Biochemist: How does the starting design, a 94-residue minibinder, sit on this bacterial Knr4/Smi1-like domain-containing protein?

Target: MEISAGNLHFGIDLIPIFEESRKGLVDICYPNYDNPYDKIFHNKLVFQELDNGDLLAIDLEKESYGKVVYLSHDGSDLHGYVMANSFAEFLEEYTKLGCVGGEDWQWEVFTNNHTTPIDSTCENAKKWLELMR

Starting binder: MKKISFSEFIKELDSGNYKTLEDVYDFVAEYLADTDEGDEFLSELKDSVDFIEENNIYKFKNDDGDEIELPAEVVVLILLFKFIKKLGPKSLIK

The two are predicted to dock like this:
Amino acid sequence: MEISAGNLHFGIDLIPIFEESRKGLVDICYPNYDNPYDKIFHNKLVFQELDNGDLLAIDLEKESYGKVVYLSHDGSDLHGYVMANSFAEFLEEYTKLGCVGGEDWQWEVFTNNHTTPIDSTCENAKKWLELMR
Amino acid sequence: MKKISFSEFIKELDSGNYKTLEDVYDFVAEYLADTDEGDEFLSELKDSVDFIEENNIYKFKNDDGDEIELPAEVVVLILLFKFIKKLGPKSLIK
């Protein structure tokens, strides 16, 4: 049984992600906390799996709680990158950029050379939005 | 609906003035009223909210054993993100 809105399935993949995906991610896929790469998956609540196998997550760590972060399946330089300081901010920037995409190559040009979260007011964003007209 | 921009709508949801999923649902319903796609989303959102509350999906423990409760607006914004991602930028996103 699944809960769905056409291709917007709110079924098992969406609804239980808040707990089971986190447990599976940490306990099965990335269990070695001595490995800095695996450690970045610690305390992350995945809300989107991307076509390339990368993940978007809400950070549950105390000091960075609520931030939206990127999780790379293959150790990209953007593994653990803060895409937004809150989910509301993430959704706002995502929609202002015309739903540009979640994979790192799609949004990294809007980070002021990797110095800020996704910034819909940056120079590259202005050029992008002019092209999308 | 359409009396405020989508950005203003998101900022109002993020304001902390809404304490329950039902309160958040009522505000979203007011914003999305009067469109066929808005009505479809609201039907799916109501079913999702009921399922989430009945199963306590928004309440869990993190990897350190600390109790986490996601704010109601975050839960609804995640569901809205999933809906928008399917549809892309449309009239309900302004």

Structural biologist: Binder helix 4 lies against a largely hydrophobic surface that includes target Phe47, Phe87 and Leu91. Helix 1 meets target Ala88, Glu92 and Thr95, while strand 1 and the following loop reach target Leu45, His42 and Asn43. All structures and binding effects here are computed, not measured.

Biochemist: Each design builds on the best so far, the incumbent. What do the binder swaps Glu69Ser and Phe81Asp do?

Structural biologist: Predicted binding is greatly reduced, and no reliable pose emerges. Glu69 only grazes the target, whereas Phe81, on helix 4, nestles among target Phe47, Phe87, Phe90, Leu91 and Tyr94. Burying a charge there is the likely problem, though the swaps aren't separated.

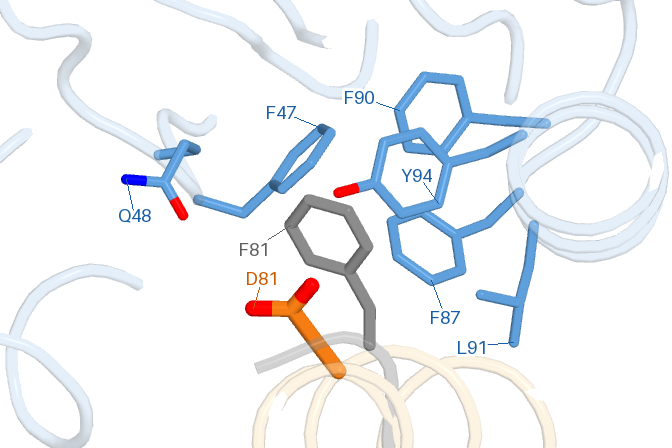
Phe81Asp overlaid on the earlier pose near target Phe47, Phe87 and Tyr94, with the old side chain gray, the new orange and target residues blue. In every panel, a dashed line is a polar contact in that particular model; a bond that most other predictions lack is treated as absent in the text.

Biochemist: What about Leu77Met, also on helix 4?

Structural biologist: The modelled interface improves, making this the incumbent. Both side chains touch target Phe87, Ala88 and Leu91, so flexible methionine may simply fit that patch better.

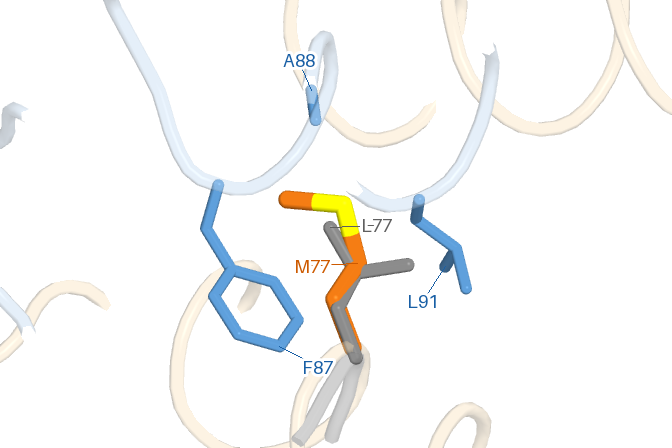
Leu77Met beside target Phe87, Ala88 and Leu91.

Biochemist: And Asp14Pro with Glu69Asp?

Structural biologist: That design ranks far lower. Position 14 nearly loses target Ala88, and position 69 loses its faint touch on target Tyr65. The pose shifts, breaking binder Ser7's hydrogen bond to target Glu92. Proline may distort helix 1.

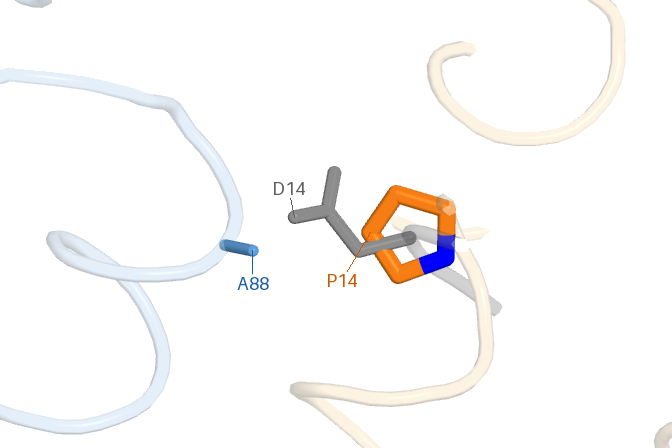
Asp14Pro beside target Ala88.

Biochemist: How do Phe60Trp and Ile78Asn fare?

Structural biologist: The pair is predicted to be very harmful, leaving no dependable pose. In the incumbent, Phe60 on strand 1 rests on target Leu45 and Leu60, and Ile78 on helix 4 meets target Ile58 and Phe87. Extra bulk or a polar amide could each upset that hydrophobic packing.

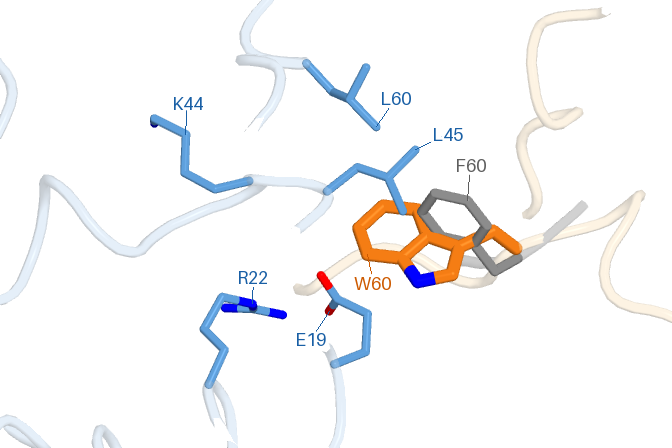
Phe60Trp near target Leu45 and Leu60.

Biochemist: What happens with Asp63Gln, in the loop?

Structural biologist: Predicted binding is essentially unchanged, so the incumbent stays. Glutamine trades packing on target His42 and Asn43 for target Val26. The backbone-mediated hydrogen bonds with target Asn43 survive, perhaps explaining the tolerance.

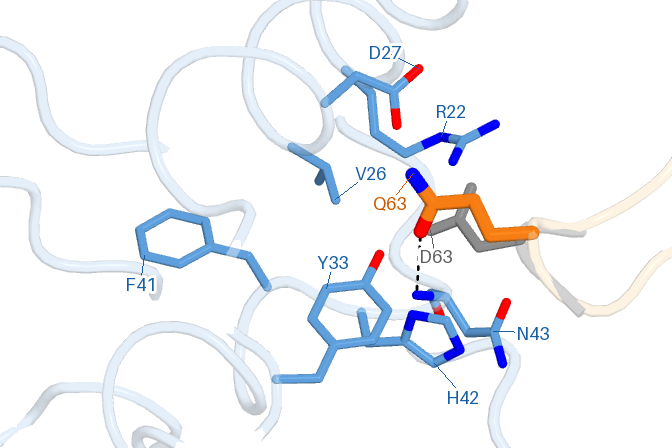
Asp63Gln near target Val26, His42 and Asn43.

Biochemist: And Ser48Met, on helix 3?

Structural biologist: It is predicted to be harmless, but isn't kept. Serine skims target Phe10 and Ile12, while methionine reaches target Ile3 and Gly11 without evident benefit.

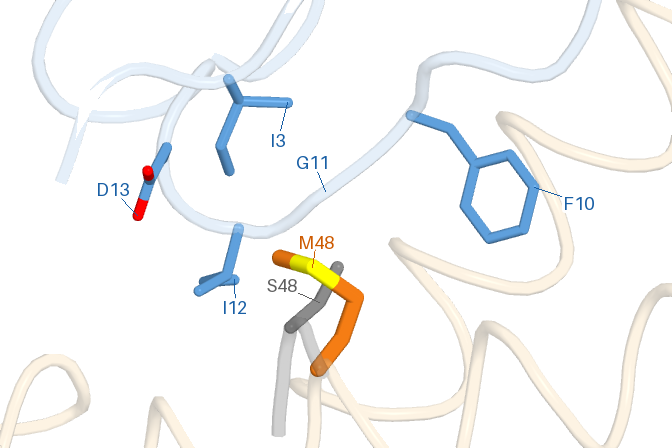
Ser48Met near target Ile3, Phe10, Gly11 and Ile12.

Biochemist: What does Ile78Tyr do?

Structural biologist: The modelled interface deteriorates sharply, with no trustworthy pose. This lone swap shows that position 78 is sensitive. Isoleucine's space against target Ile58 and Phe87 probably suits neither a large ring nor a polar group.

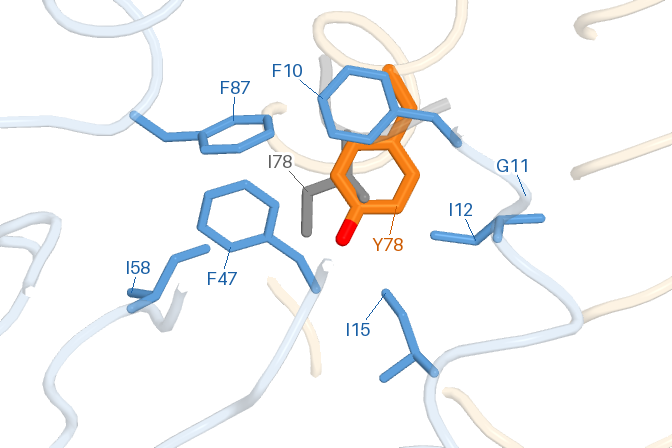
Ile78Tyr near target Ile58 and Phe87.

Biochemist: How about Glu40Phe with Ile57Leu?

Structural biologist: Predicted binding is improved, and both swaps enter the incumbent. The contacts don't explain why: position 40, on helix 3, has no stable target contact either way, and loop position 57 loses its hold on target Ile15.

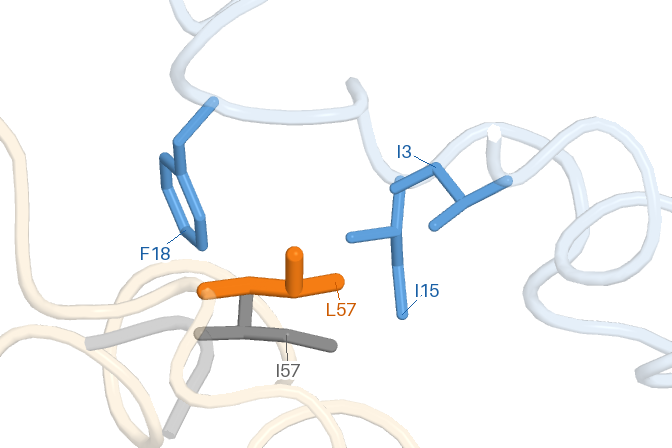
Ile57Leu near target Ile15 and Phe18.

Biochemist: And Asp14Phe with Phe81Ile?

Structural biologist: This design ranks lower. Binder Phe14 adds target Leu91 to its Ala88 contact, but Ile81 retains only target Phe87 from the aromatic cluster, and the pose shifts. Isoleucine probably underfills the site, though either swap could contribute.

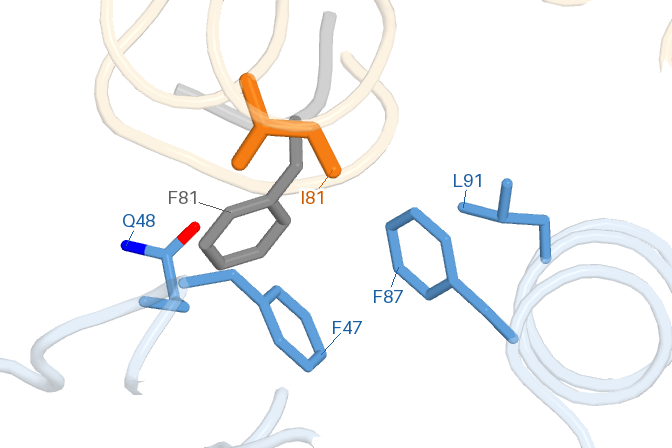
Phe81Ile near target Phe47, Gln48, Phe87 and Leu91, with the old binder overlaid on the new pose.

Biochemist: What comes of Ser7Thr with Ile84Val?

Structural biologist: Together they are predicted to be helpful, giving a new incumbent. On helix 1, Thr7 keeps serine's hydrogen bond to target Glu92 and adds one to target Lys96. On helix 4, the smaller Val84 moves from target Thr95 to Tyr94 and Cys99. Binder Phe6 and Pro89 also gain contacts, suggesting closer seating, but neither swap can take sole credit.

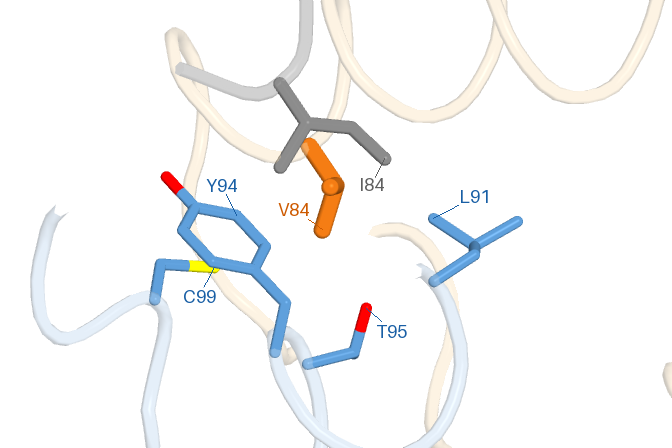
Ile84Val near target Tyr94, Thr95 and Cys99.

Biochemist: And Asp47Glu, on helix 3?

Structural biologist: It ranks about level, and the incumbent stands. Aspartate has no lasting contact, and the longer glutamate only brushes target Leu8, as expected at the interface's edge.

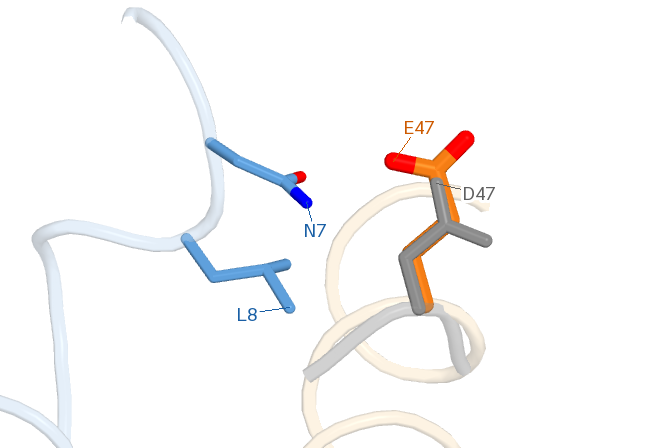
Asp47Glu near target Asn7 and Leu8.

Biochemist: What about Tyr58Trp with Phe83Met?

Structural biologist: The pair is predicted to be harmless, though not adopted. Neither ring at loop position 58 holds the target. Position 83, on helix 4, loses target Phe10, a contact that seems dispensable here.

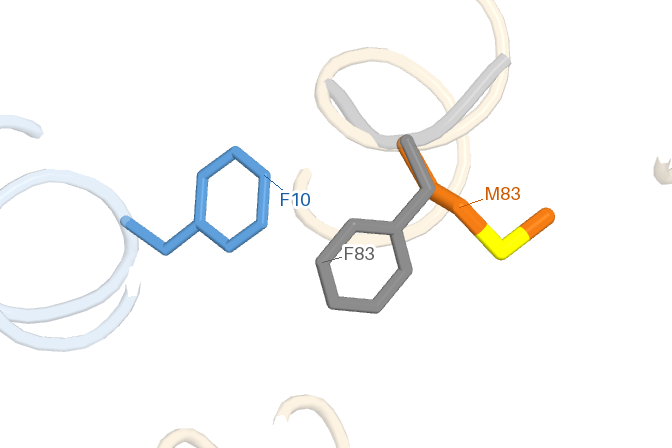
Phe83Met beside target Phe10.

Biochemist: And Ile68Val, on strand 2?

Structural biologist: Predicted binding is about unchanged, so Ile68 stays. Isoleucine leans on target Leu60, while the shorter valine just grazes it and target Tyr65. That packing apparently contributes little.

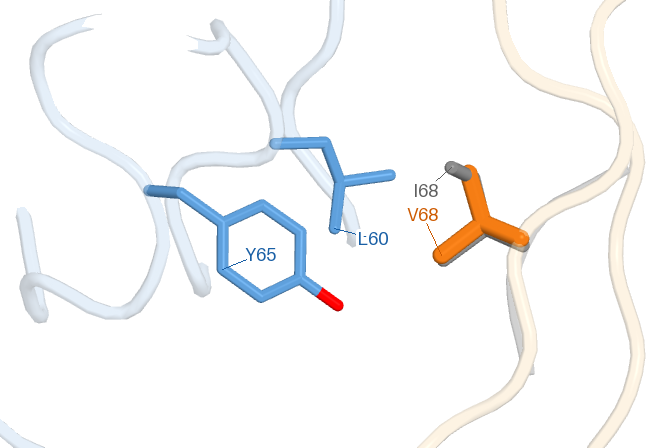
Ile68Val near target Leu60 and Tyr65.

Biochemist: How do Phe60Val and Val84Leu fare?

Structural biologist: The modelled interface deteriorates. Binder Val60 keeps target Leu45 but loses Ile15, and binder Leu84 leaves target Tyr94 and Cys99 for Thr95, where isoleucine sat. Either loss could be responsible.

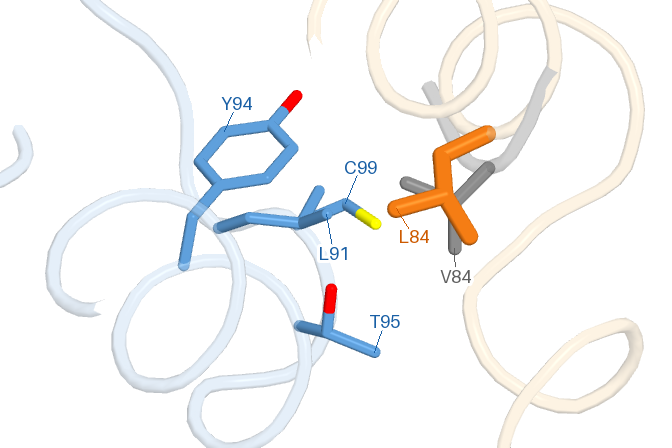
Val84Leu near target Tyr94, Thr95 and Cys99.

Biochemist: What about Leu57Phe with Leu92Ala, both in loops?

Structural biologist: Predicted binding is heavily reduced. Position 57, by now against target Asp13, keeps that contact, while alanine loses a light touch on target Leu91 and Thr95. Binder Phe6 and Pro89 also shed contacts, so Leu92 may brace that end, but this is uncertain.

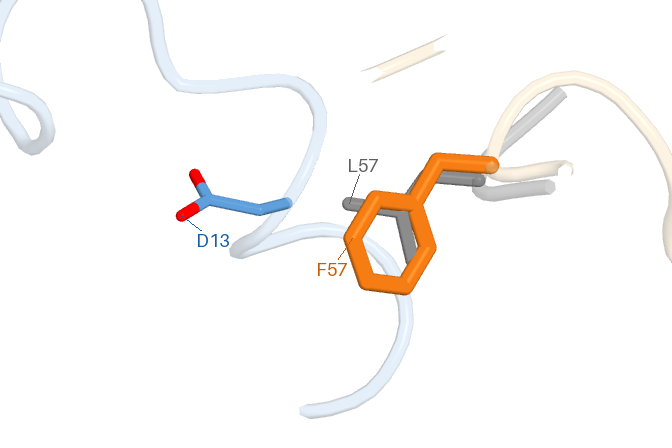
Leu57Phe beside target Asp13.

Biochemist: And Glu44Tyr with Phe81Tyr?

Structural biologist: They rank level with the incumbent, which remains. Tyr44, on helix 3, adds target Leu8 to its Phe10 contact. Tyr81 preserves the aromatic packing and hydrogen-bonds to target Gln48. Unlike aspartate and isoleucine, it keeps the ring, which probably explains the tolerance.

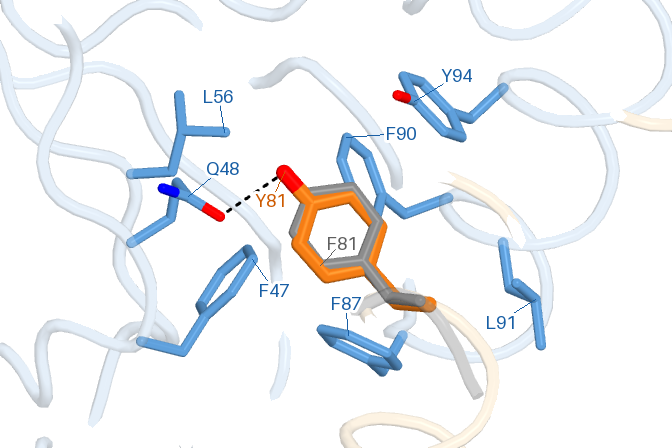
Phe81Tyr among target Phe47, Gln48, Phe87, Phe90 and Tyr94.

Biochemist: What do Tyr58Phe and Phe60Leu do?

Structural biologist: The design ranks much lower. Position 58 still has no stable contact, while binder Leu60 loses target Ile15 and scarcely reaches Leu45. Binder Thr7 also loses its hydrogen bond to target Glu92. Losing the ring at 60 is the likelier cause, though it isn't isolated.

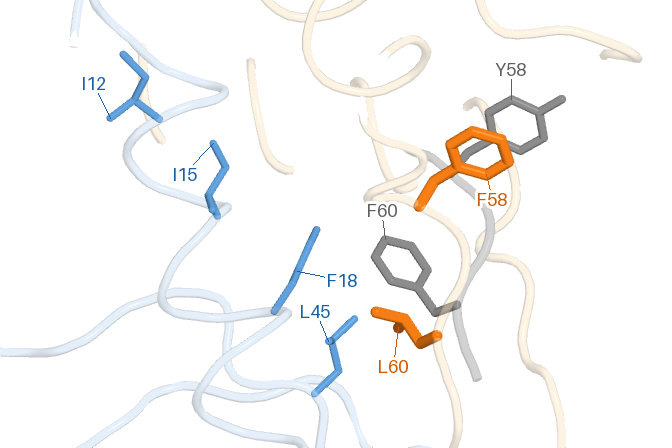
Phe60Leu and Tyr58Phe near target Ile12, Ile15, Phe18 and Leu45.

Biochemist: Which design is best overall?

Structural biologist: The one carrying Ser7Thr, Glu40Phe, Ile57Leu, Leu77Met and Ile84Val. It ranks far higher than the start, with a confidently predicted interface.

Final binder: MKKISFTEFIKELDSGNYKTLEDVYDFVAEYLADTDEGDFFLSELKDSVDFIEENNLYKFKNDDGDEIELPAEVVVMILLFKFVKKLGPKSLIK

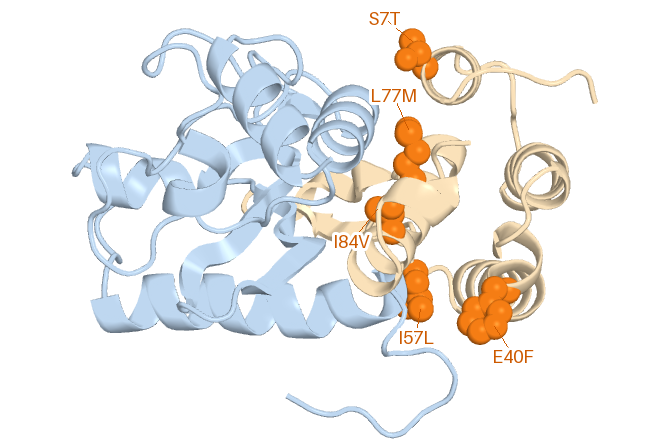
The final complex, with the target pale blue, the binder pale orange and changed side chains as orange spheres.

Biochemist: So what does this target want from a binder?

Structural biologist: The predictions favor well-fitted hydrophobic side chains on binder helix 4: methionine at 77 against target Phe87, Ala88 and Leu91, isoleucine at 78, and phenylalanine or tyrosine at 81 in the aromatic cluster. Evidence from paired swaps also favors phenylalanine at 60 against target Leu45, and small valine at 84 together with threonine at 7, which bonds to target Glu92 and Lys96.

Binder Lys82 and the loop around 63 supply hydrogen bonds at both start and finish, though Lys82 is never varied. Extra contacts from helix 3 bring no predicted gain. The clearest thing to avoid is tyrosine at 78. With less certainty, the predictions also disfavor asparagine there, losing the ring at 81, resizing Phe60, proline at 14, and pairing Phe57 with Ala92.